# Designing an antibody against a HicB-like antitoxin

How can a protein cover an oily surface that is crowded with negative charges? This site on a HicB-like antitoxin domain-containing protein mixes glutamates and aspartates with nonpolar side chains, across both helix and strand. Burying the nonpolar groups is favorable, but stripping water from a carboxylate is costly.

The target sequence is: MENKTFTAVIHREDNLFVAECPEVGTISQGASIDEALENLKEATELYLEDFPMPQTGKPFITTFDTVSHG

The starting antibody Fv is: VH: EVQLVESGGGLVQPGGSLRLSCAASGFDFSRRHMNWVRQAPGKGLEWVGQIQSESYGYTTHYAESVKGRFTISRDDSKNSLYLQMNSLKTEDTAVYYCARDVFRFNPLEYWGQGTTVTVSS VL: DIVMTQTPLSLSVTPGQPASISCKSSQSLYKIGSRTFLNWVLQKPGQSPQRLIYESSKRDSGVPDRFSGSGSGTDFTLKISRVEAEDVGVYYCMQFLSGATFGQGTKLEIK

Here is the predicted structure of the unmutated complex.
């Protein structure tokens, strides 16, 4: 039995949360972060059933700042 | 291999009824939203309606042209989608296709071969 | 109700030449972040419809890279960089987030 790990990037748009999975390109919405994440898991499972992808390992996740010249 | 096979088409008189079936295989039917789309002879594609999966409460949506006359249902234990058509009109003459969504934001990815309904006197 | 309007409705192309099909929606299509949910479907003669493009520009599996989709808001374009005989058929744009609607179709023929 193999569990696969994917990244969820979640942000607010208006009154909804949007969740995206960068590894697969799937997307979802929900009224809460938890709902958006659950919907993203479902969308990703359904997509991968049709379009299987090899797992590439766990991502390293970080952030960085840029300088604006404005 | 994903398959969608429509059946139940035929000749029916105006005012009559007909029930179409779509047999699904090769995927988890119970988790997918399912659609009916039709095409009148020599015309373009017209969406008929959708039924959502069990986790979305089997909610149905219909094109205005068929509301009140057509009913979409499904039987997940039989991997089957249905279209009950009542009060048929000559304008309902078309090839009827079933089609599946991959997920909510990825619609109409795979289509069946179609079944022909002819409504005439 | 979102109306999808295609132009041209018929297109006759010399093999090897490019083709372009326009689709305009009556209002801005639903988008999430920068992603816009506009699809393109092809029906070849005597066949069932098949989806070619989803999310405005993403090709489905097995679709040749001579097909490209672009656009956002209300204006969308399907381009074929070099038309081949197997590309004949009727092309439909379609939106599906606010009820499903198809454009009228564009018939592509070889001359």
């Amino acid at each position: 039995m193999e569990n696969k790990t994917f990244t969820a990037v979640i942000h607010r748009e208006d009154n909804l949360f949007v969740a995206e999975c960068p590894e697969v390109g799937t997307i979802s919405q929900g009224a809460s972060i938890d709902e958006a994440l659950e919907n993203l898991k479902e969308a990703t499972e359904l997509y991968l059933e049709d379009f299987p992808m090899p797992q590439t390992g766990k991502p390293f996740i970080t952030t960085f700042d840029t300088v604006s010249h404005g | 291999e994903v398959q969608l096979v429509e059946s139940g088409g035929g000749l029916v008189q105006p005012g009559g009824s007909l029930r179409l079936s779509c047999a699904a295989s090769g995927f988890d039917f119970s988790r997918r939203h399912m659609n009916w789309v039709r095409q009148a002879p020599g015309k373009g594609l017209e969406w008929v309606g959708q039924i959502q999966s069990e986790s979305y409460g089997y909610t149905t949506h219909y094109a205005e042209s068929v509301k009140g006359r057509f009913t979409i249902s499904r039987d997940d234990s039989k991997n089957s989608l249905y279209l009950q058509m009542n009060s048929l009109k000559t304008e309902d003459t078309a090839v009827y296709y079933c089609a599946r969504d991959v997920f909510r934001f990825n619609p109409l990815e795979y289509w069946g071969q179609g079944t022909t309904v002819t409504v005439s006197s | 109700d979102i109306v999808m309007t295609q132009t041209p409705l018929s297109l006759s192309v010399t093999p090897g030449q490019p083709a372009s099909i326009s689709c305009k929606s009556s209002q801005s299509l639903y988008k999430i972040g920068s992603r816009t949910f506009l699809n393109w479907v092809l029906q070849k003669p005597g066949q069932s419809p098949q989806r070619l493009i989803y999310e405005s520009s993403k090709r489905d599996s097995g679709v040749p890279d001579r097909f490209s989709g672009s656009g956002s808001g209300t204006d969308f374009t399907l381009k074929i960089s070099r038309v081949e005989a197997e590309d004949v058929g009727v092309y439909y744009c379609m939106q599906f987030l606010s009820g499903a609607t198809f454009g009228q179709g564009t018939k592509l023929e070889i001359k």

Every structure and outcome here is a prediction from a modelled interface, not a measurement. Numbering is sequential along each chain. Antibody residues are marked heavy-chain or light-chain, and each variant is compared with the parent sequence, the best design so far.

1. What happens with heavy-chain R100N and light-chain R35K? The first arginine pairs with target D50, while the second pairs with E20, hydrogen-bonds to the G25 backbone and rests on I27. The modelled interface deteriorates sharply, and no reliable binding arrangement emerges. Asparagine lacks the charge and lysine lacks arginine's broad hydrogen-bonding head, so either could be responsible.

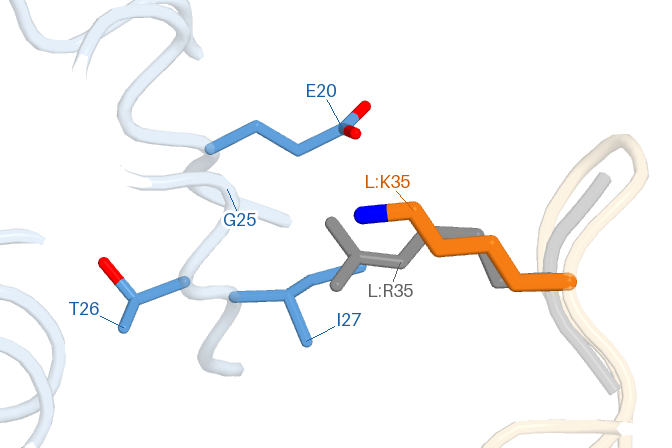
Light-chain R35K is overlaid on the parent's pose near target E20, G25 and I27, with the old side chain gray, the new one orange and target residues blue. Here and below, any dashes link polar atoms that lie close in one sampled model; a bond that most other predictions lack is treated as absent in the text.

2. Heavy-chain D28 makes a backbone hydrogen bond to target E49, with their negative charges close together, and light-chain S98 has no lasting contact. What do D28N and S98G do? The modelled interface improves, and both mutations enter the parent sequence. The asparagine keeps the backbone bond, while the glycine makes no steady contact. Relief of repulsion is the likely reason, though neither mutation is tested alone.

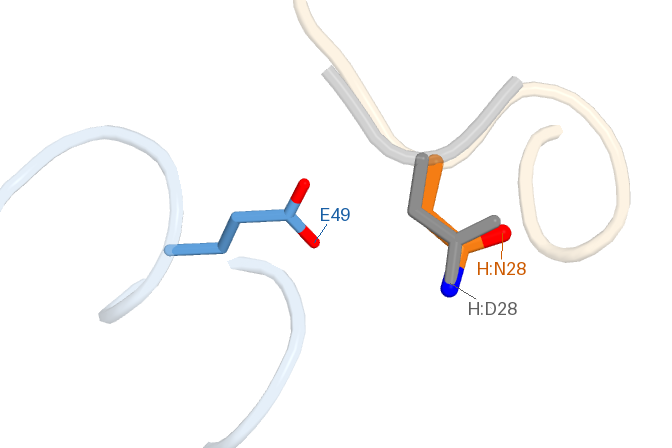
Heavy-chain D28N is shown beside target E49.

3. Heavy-chain R31 pairs with target E45 and lies against L46, while light-chain R35 engages target E20, G25 and I27. How do R31L and R35Y fare? The modelled interface deteriorates severely, leaving the antibody's placement uncertain. Neither replacement can form a salt bridge, which probably matters on such an acidic surface.

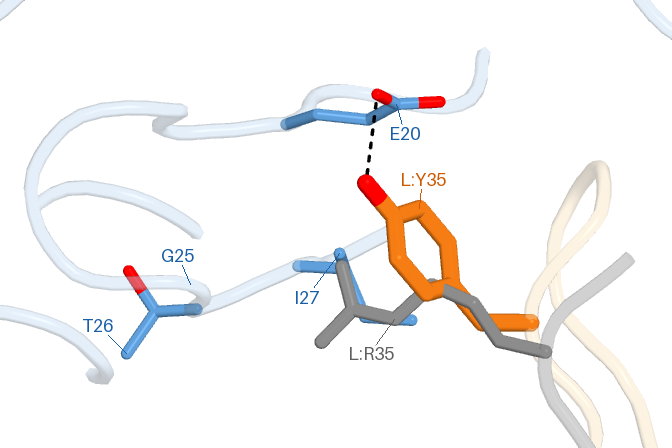
Light-chain R35Y appears with target E20, G25 and I27.

4. What follows from heavy-chain R32Y with light-chain I32L? The arginine bridges target E49 and D50 and touches L46; the isoleucine covers target V18, I27 and Q29. The modelled interface deteriorates greatly, with no dependable structure to inspect. Lost charge pairing is a plausible cause, but leucine's different shape may contribute.

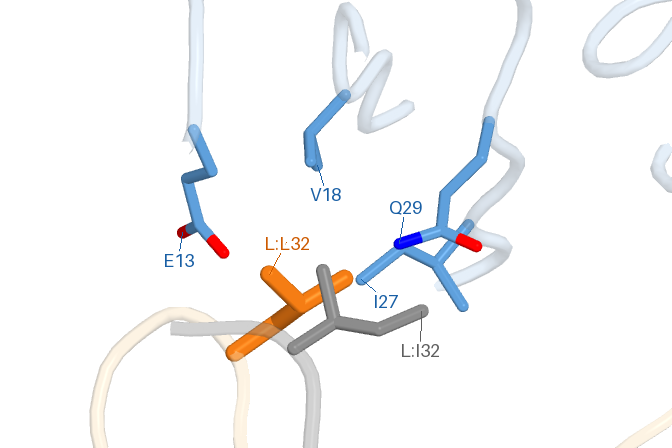
Light-chain I32L is overlaid on the parent's pose near target V18, I27 and Q29.

5. Heavy-chain F103, in CDR-H3, sits against target T26, A43 and Y47. What if F103V accompanies light-chain R35F, which replaces the partner of target E20? A steep deterioration of the modelled interface follows, and the antibody cannot be placed with confidence. Valine may leave space unfilled, while phenylalanine cannot balance the glutamate's charge.

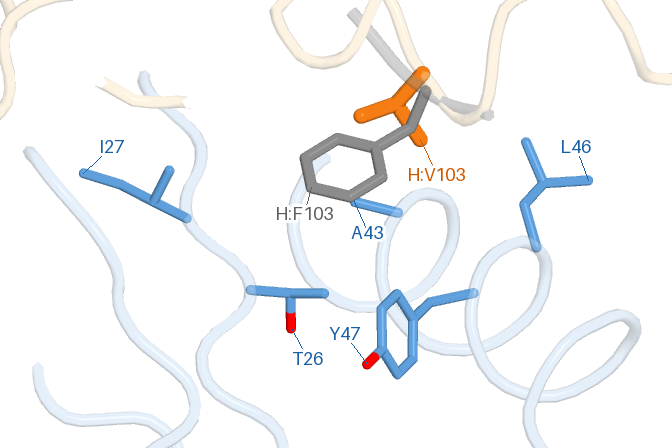
Heavy-chain F103V is drawn among target T26, A43, L46 and Y47.

6. What does heavy-chain F103Y alone do to that ring's contacts with target T26, A43 and Y47? The modelled interface improves, and the mutation is carried forward. Tyrosine stays against T26 and A43, no longer contacts Y47, and hydrogen-bonds to the target's I27 backbone. Heavy-chain Y56 also gains a hydrogen bond to target E42. The added hydroxyl probably satisfies an exposed backbone group while the ring preserves aromatic bulk.

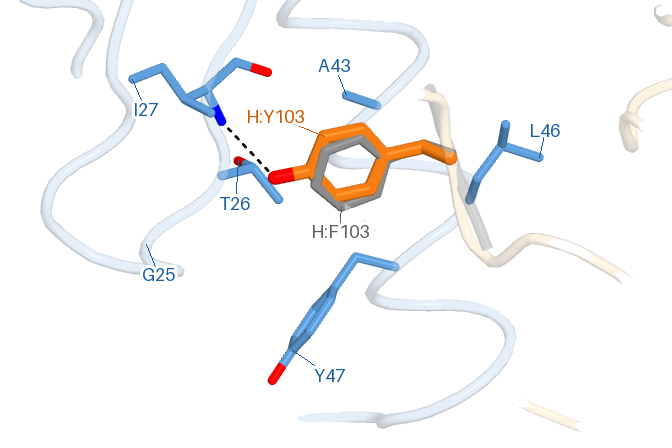
Heavy-chain F103Y is shown with target T26, I27, A43 and Y47.

7. Heavy-chain R104 only grazes target Q29, so what is the effect of R104G? The modelled interface deteriorates sharply, and no trustworthy complex results. That faint contact does not explain the outcome. Glycine may loosen CDR-H3 between the aromatic residues on either side.

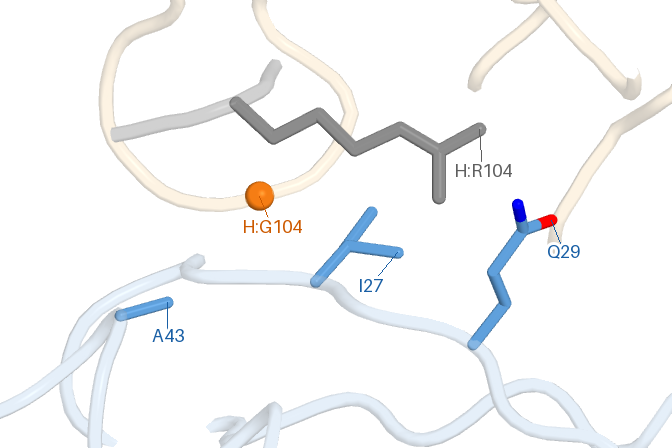
Heavy-chain R104G appears near target I27, Q29 and A43.

8. Heavy-chain S55 hydrogen-bonds to target E42, and heavy-chain E109 rests on target F51, close to the negative charge of D50. What comes of S55K and E109K? Together they improve the modelled interface and join the parent sequence. The first lysine lies along E42 and forms a salt bridge with it; the second keeps the F51 contact. Heavy-chain Y56, Y103 and Y110 gain packing against target E42, L46 and D50, respectively. Added attraction and reduced repulsion may both help, but their shares cannot be separated.

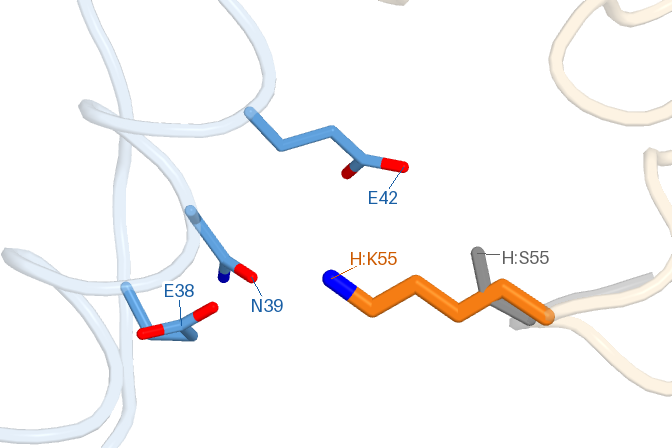
Heavy-chain S55K is drawn beside target E38, N39 and E42.

9. How about heavy-chain N28T and R104P, where asparagine makes a backbone bond to target E49 and arginine brushes target Q29? The modelled interface is essentially unchanged, so the parent sequence stays. Threonine keeps the backbone bond and adds a hydrogen bond to E49, while proline has no steady contact. Elsewhere, heavy-chain R31 gains a salt bridge to target E42, but heavy-chain Y56 and K109 lose their contacts. Gains and losses may cancel.

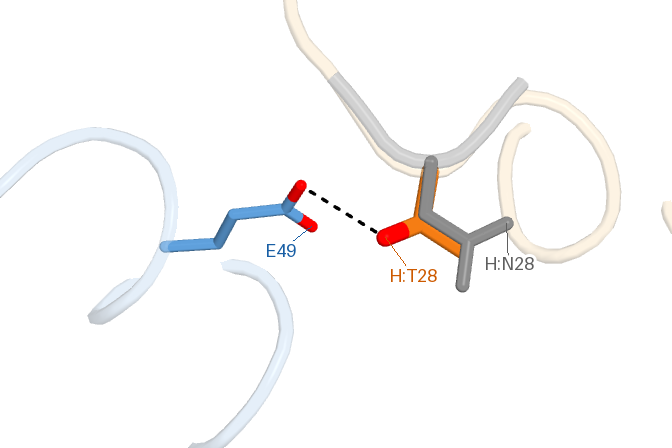
Heavy-chain N28T is shown with target E49.

10. Heavy-chain R32 pairs with target E49 and D50 and holds L46 through packing and a backbone bond; heavy-chain Y56 contacts target E42. What do R32L and Y56R bring? The modelled interface deteriorates. Leucine retains only the L46 packing, and heavy-chain N28 loses its bond to E49. The new arginine engages target N39 and E42, but charge pairing there apparently cannot replace what is lost farther along the helix.

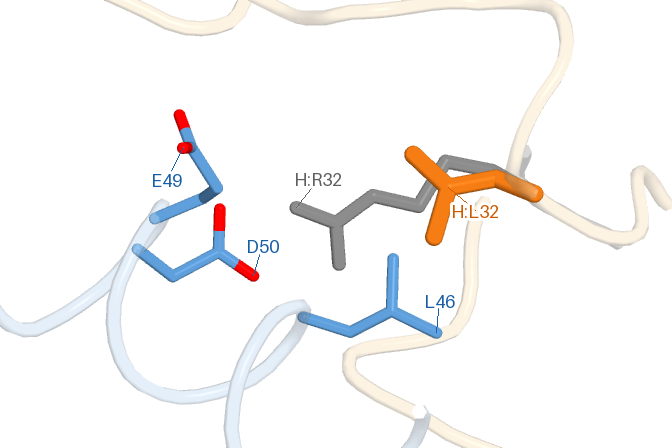
Heavy-chain R32L appears beside target L46, E49 and D50.

11. How do heavy-chain R32Y and light-chain I32L behave in the current parent sequence, where the old residues still meet target L46, E49 and D50, and V18, I27 and Q29? Again the modelled interface deteriorates greatly. Leucine keeps the isoleucine's partners, whereas tyrosine merely leans on L46. This points toward the lost salt bridges, without isolating them.

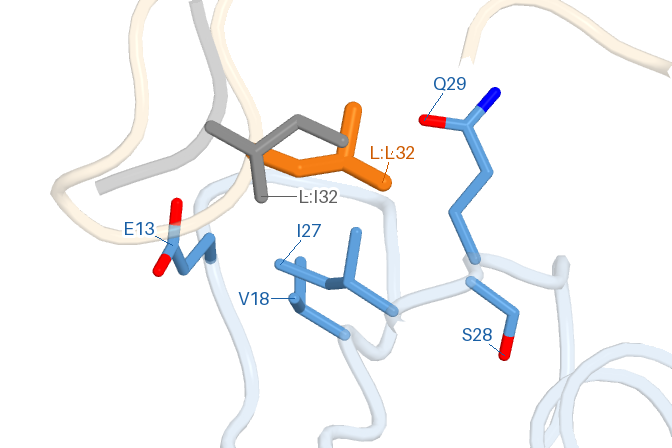
Light-chain I32L is drawn with target V18, I27 and Q29.

12. Heavy-chain R100 pairs with target D50, and light-chain F37 lies against target I27. What happens with R100Y and F37R? This exchange makes the modelled interface deteriorate. Tyrosine offers D50 a neutral hydrogen bond, the new arginine finds no steady partner, and heavy-chain F105 also loses contact with I27. Net charge is unchanged, suggesting that where a charge sits matters.

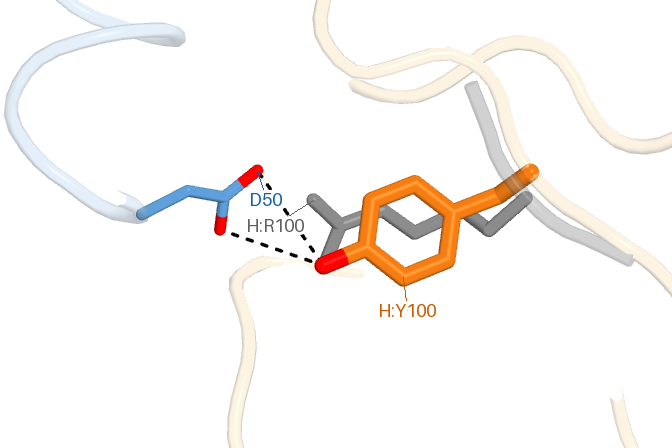
Heavy-chain R100Y is shown next to target D50.

13. What does light-chain I32R do where isoleucine covers target V18, I27 and Q29? The modelled interface holds about level, and the mutation is not kept. Arginine forms salt bridges with target E13 and D14, hydrogen-bonds to Q29 and still touches V18. Lost I27 packing and the cost of dehydrating charges may offset these gains.

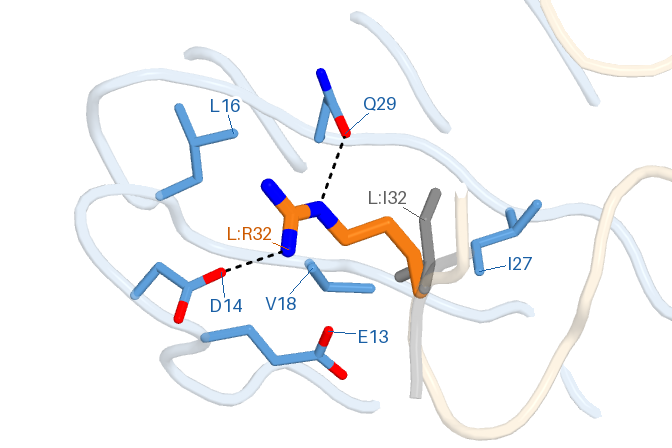
Light-chain I32R appears among target E13, D14, V18 and Q29.

14. Heavy-chain V102 nestles against target Y47 and F51, while heavy-chain N106 scarcely reaches Y47. How does a variant with V102D and N106S fare? Its modelled interface deteriorates severely. Aspartate gives up the packing and sits near target D50, serine has no stable contact, and heavy-chain Y103 loses its bond to the target backbone. An acid placed beside aromatic rings and another acid is the likelier cause.

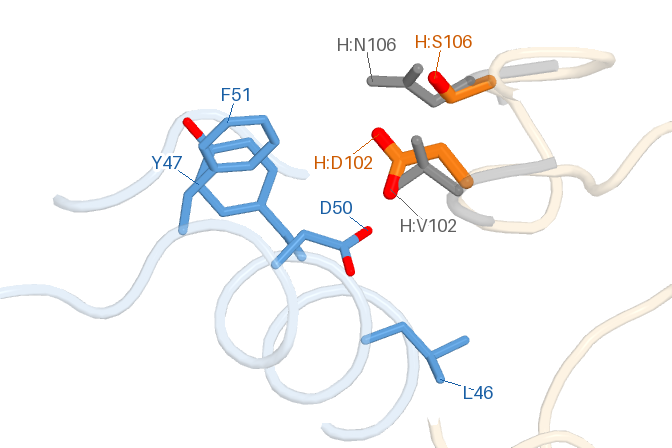
Heavy-chain V102D and N106S are drawn with target Y47, D50 and F51.

15. What results from heavy-chain Y56N and R104S, replacing a ring that rests on and hydrogen-bonds to target E42 and an arginine that skims target Q29? The modelled interface shows little change, and the parent sequence stands. Neither new residue holds a contact, but heavy-chain R31 picks up a salt bridge to E42, perhaps compensating. Serine, like proline earlier, suggests that heavy-chain position 104 does not need its charge.

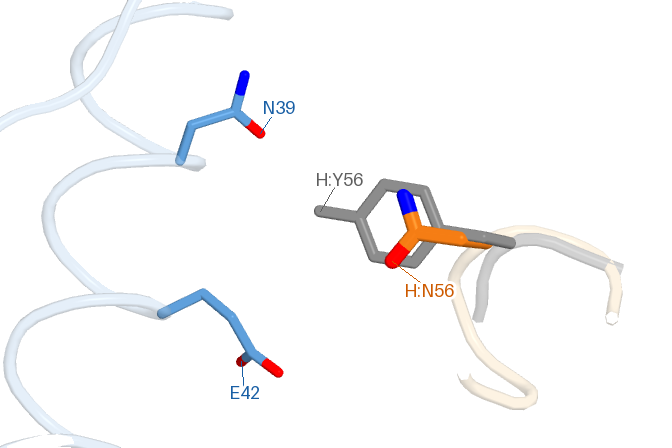
Heavy-chain Y56N is shown near target N39 and E42.

16. Heavy-chain N28 and R32 both engage target E49, with the arginine also holding L46 and D50. What if they change through N28T and R32Y? The modelled interface deteriorates steeply. Tyrosine touches L46 and hydrogen-bonds to E49, threonine hardly reaches E49, and heavy-chain V102 loses its packing. Since N28T is tolerated in variant 9, the missing arginine is the stronger suspect.

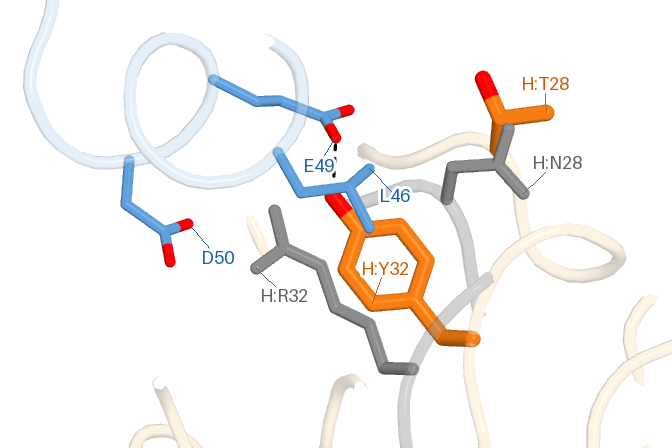
Heavy-chain R32Y and N28T appear with target L46, E49 and D50.

17. What do heavy-chain R31W and light-chain R35L do in place of the arginines paired with target E45 and E20? The modelled interface deteriorates. Tryptophan lies across target L46 and E49, and leucine keeps the contact with target I27, but the salt bridges and the bond to the G25 backbone disappear. Nonpolar contact alone seems an inadequate substitute.

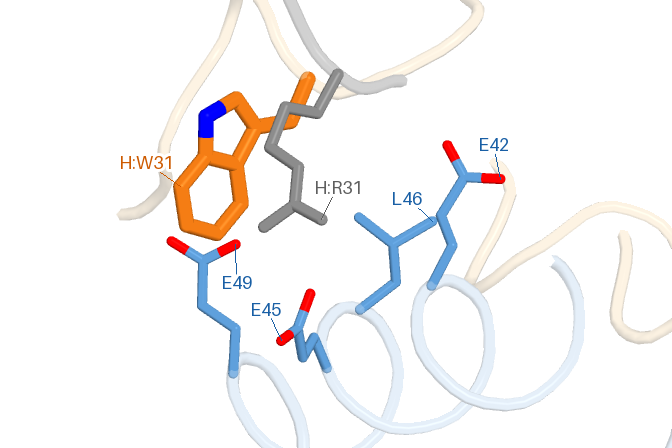
Heavy-chain R31W is drawn beside target E45, L46 and E49.

18. And what if the same partners of target E45 and E20 undergo polar mutations, heavy-chain R31H and light-chain R35N? Here too the modelled interface deteriorates. Histidine hydrogen-bonds to target E49 and asparagine touches target I27, while heavy-chain N28, F105 and K109 lose contacts. Polarity probably cannot stand in for arginine's charge and reach.

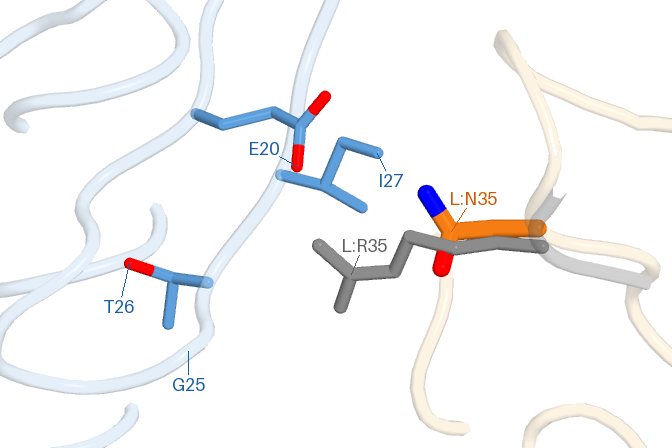
Light-chain R35N is shown with target E20, G25 and I27.

The best design is variant 8, carrying heavy-chain D28N, S55K, F103Y and E109K with light-chain S98G. Its modelled interface is confidently predicted and greatly improved over the start.

Its sequence is: VH: EVQLVESGGGLVQPGGSLRLSCAASGFNFSRRHMNWVRQAPGKGLEWVGQIQSEKYGYTTHYAESVKGRFTISRDDSKNSLYLQMNSLKTEDTAVYYCARDVYRFNPLKYWGQGTTVTVSS VL: DIVMTQTPLSLSVTPGQPASISCKSSQSLYKIGSRTFLNWVLQKPGQSPQRLIYESSKRDSGVPDRFSGSGSGTDFTLKISRVEAEDVGVYYCMQFLGGATFGQGTKLEIK

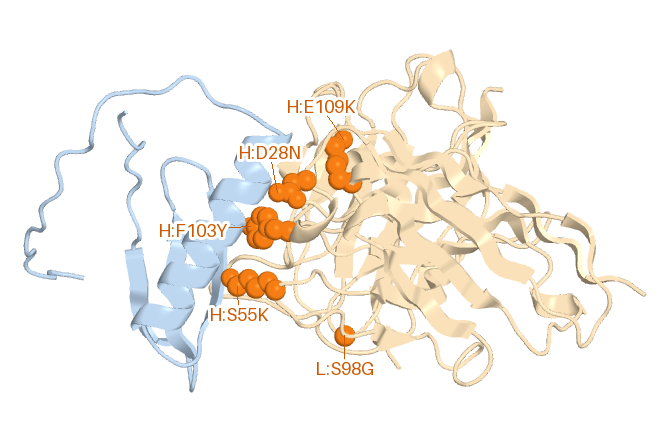
The final complex has the target in pale blue and the antibody in pale orange, with side chains that differ from the start as orange spheres.

The predictions favor positive side chains placed directly against this target's acids. These are heavy-chain R31 at target E45, heavy-chain R32 at E49 and D50, heavy-chain R100 at D50, heavy-chain K55 at E42, and light-chain R35 at E20. Every variant that replaces one of these arginines fares worse, although each also carries a second mutation.

For the nonpolar surface, the predictions favor heavy-chain V102 against target Y47 and F51, and the rings of heavy-chain F105 and light-chain F37 against target I27. The clearest single preference is tyrosine at heavy-chain 103, which combines packing with a bond to the target backbone. Light-chain 32 accepts isoleucine or arginine, and heavy-chain 56 has some latitude.

The models argue against acids at heavy-chain 28, 102 and 109, against glycine at heavy-chain 104, and against trading a well-placed salt bridge for a neutral contact or a charge elsewhere.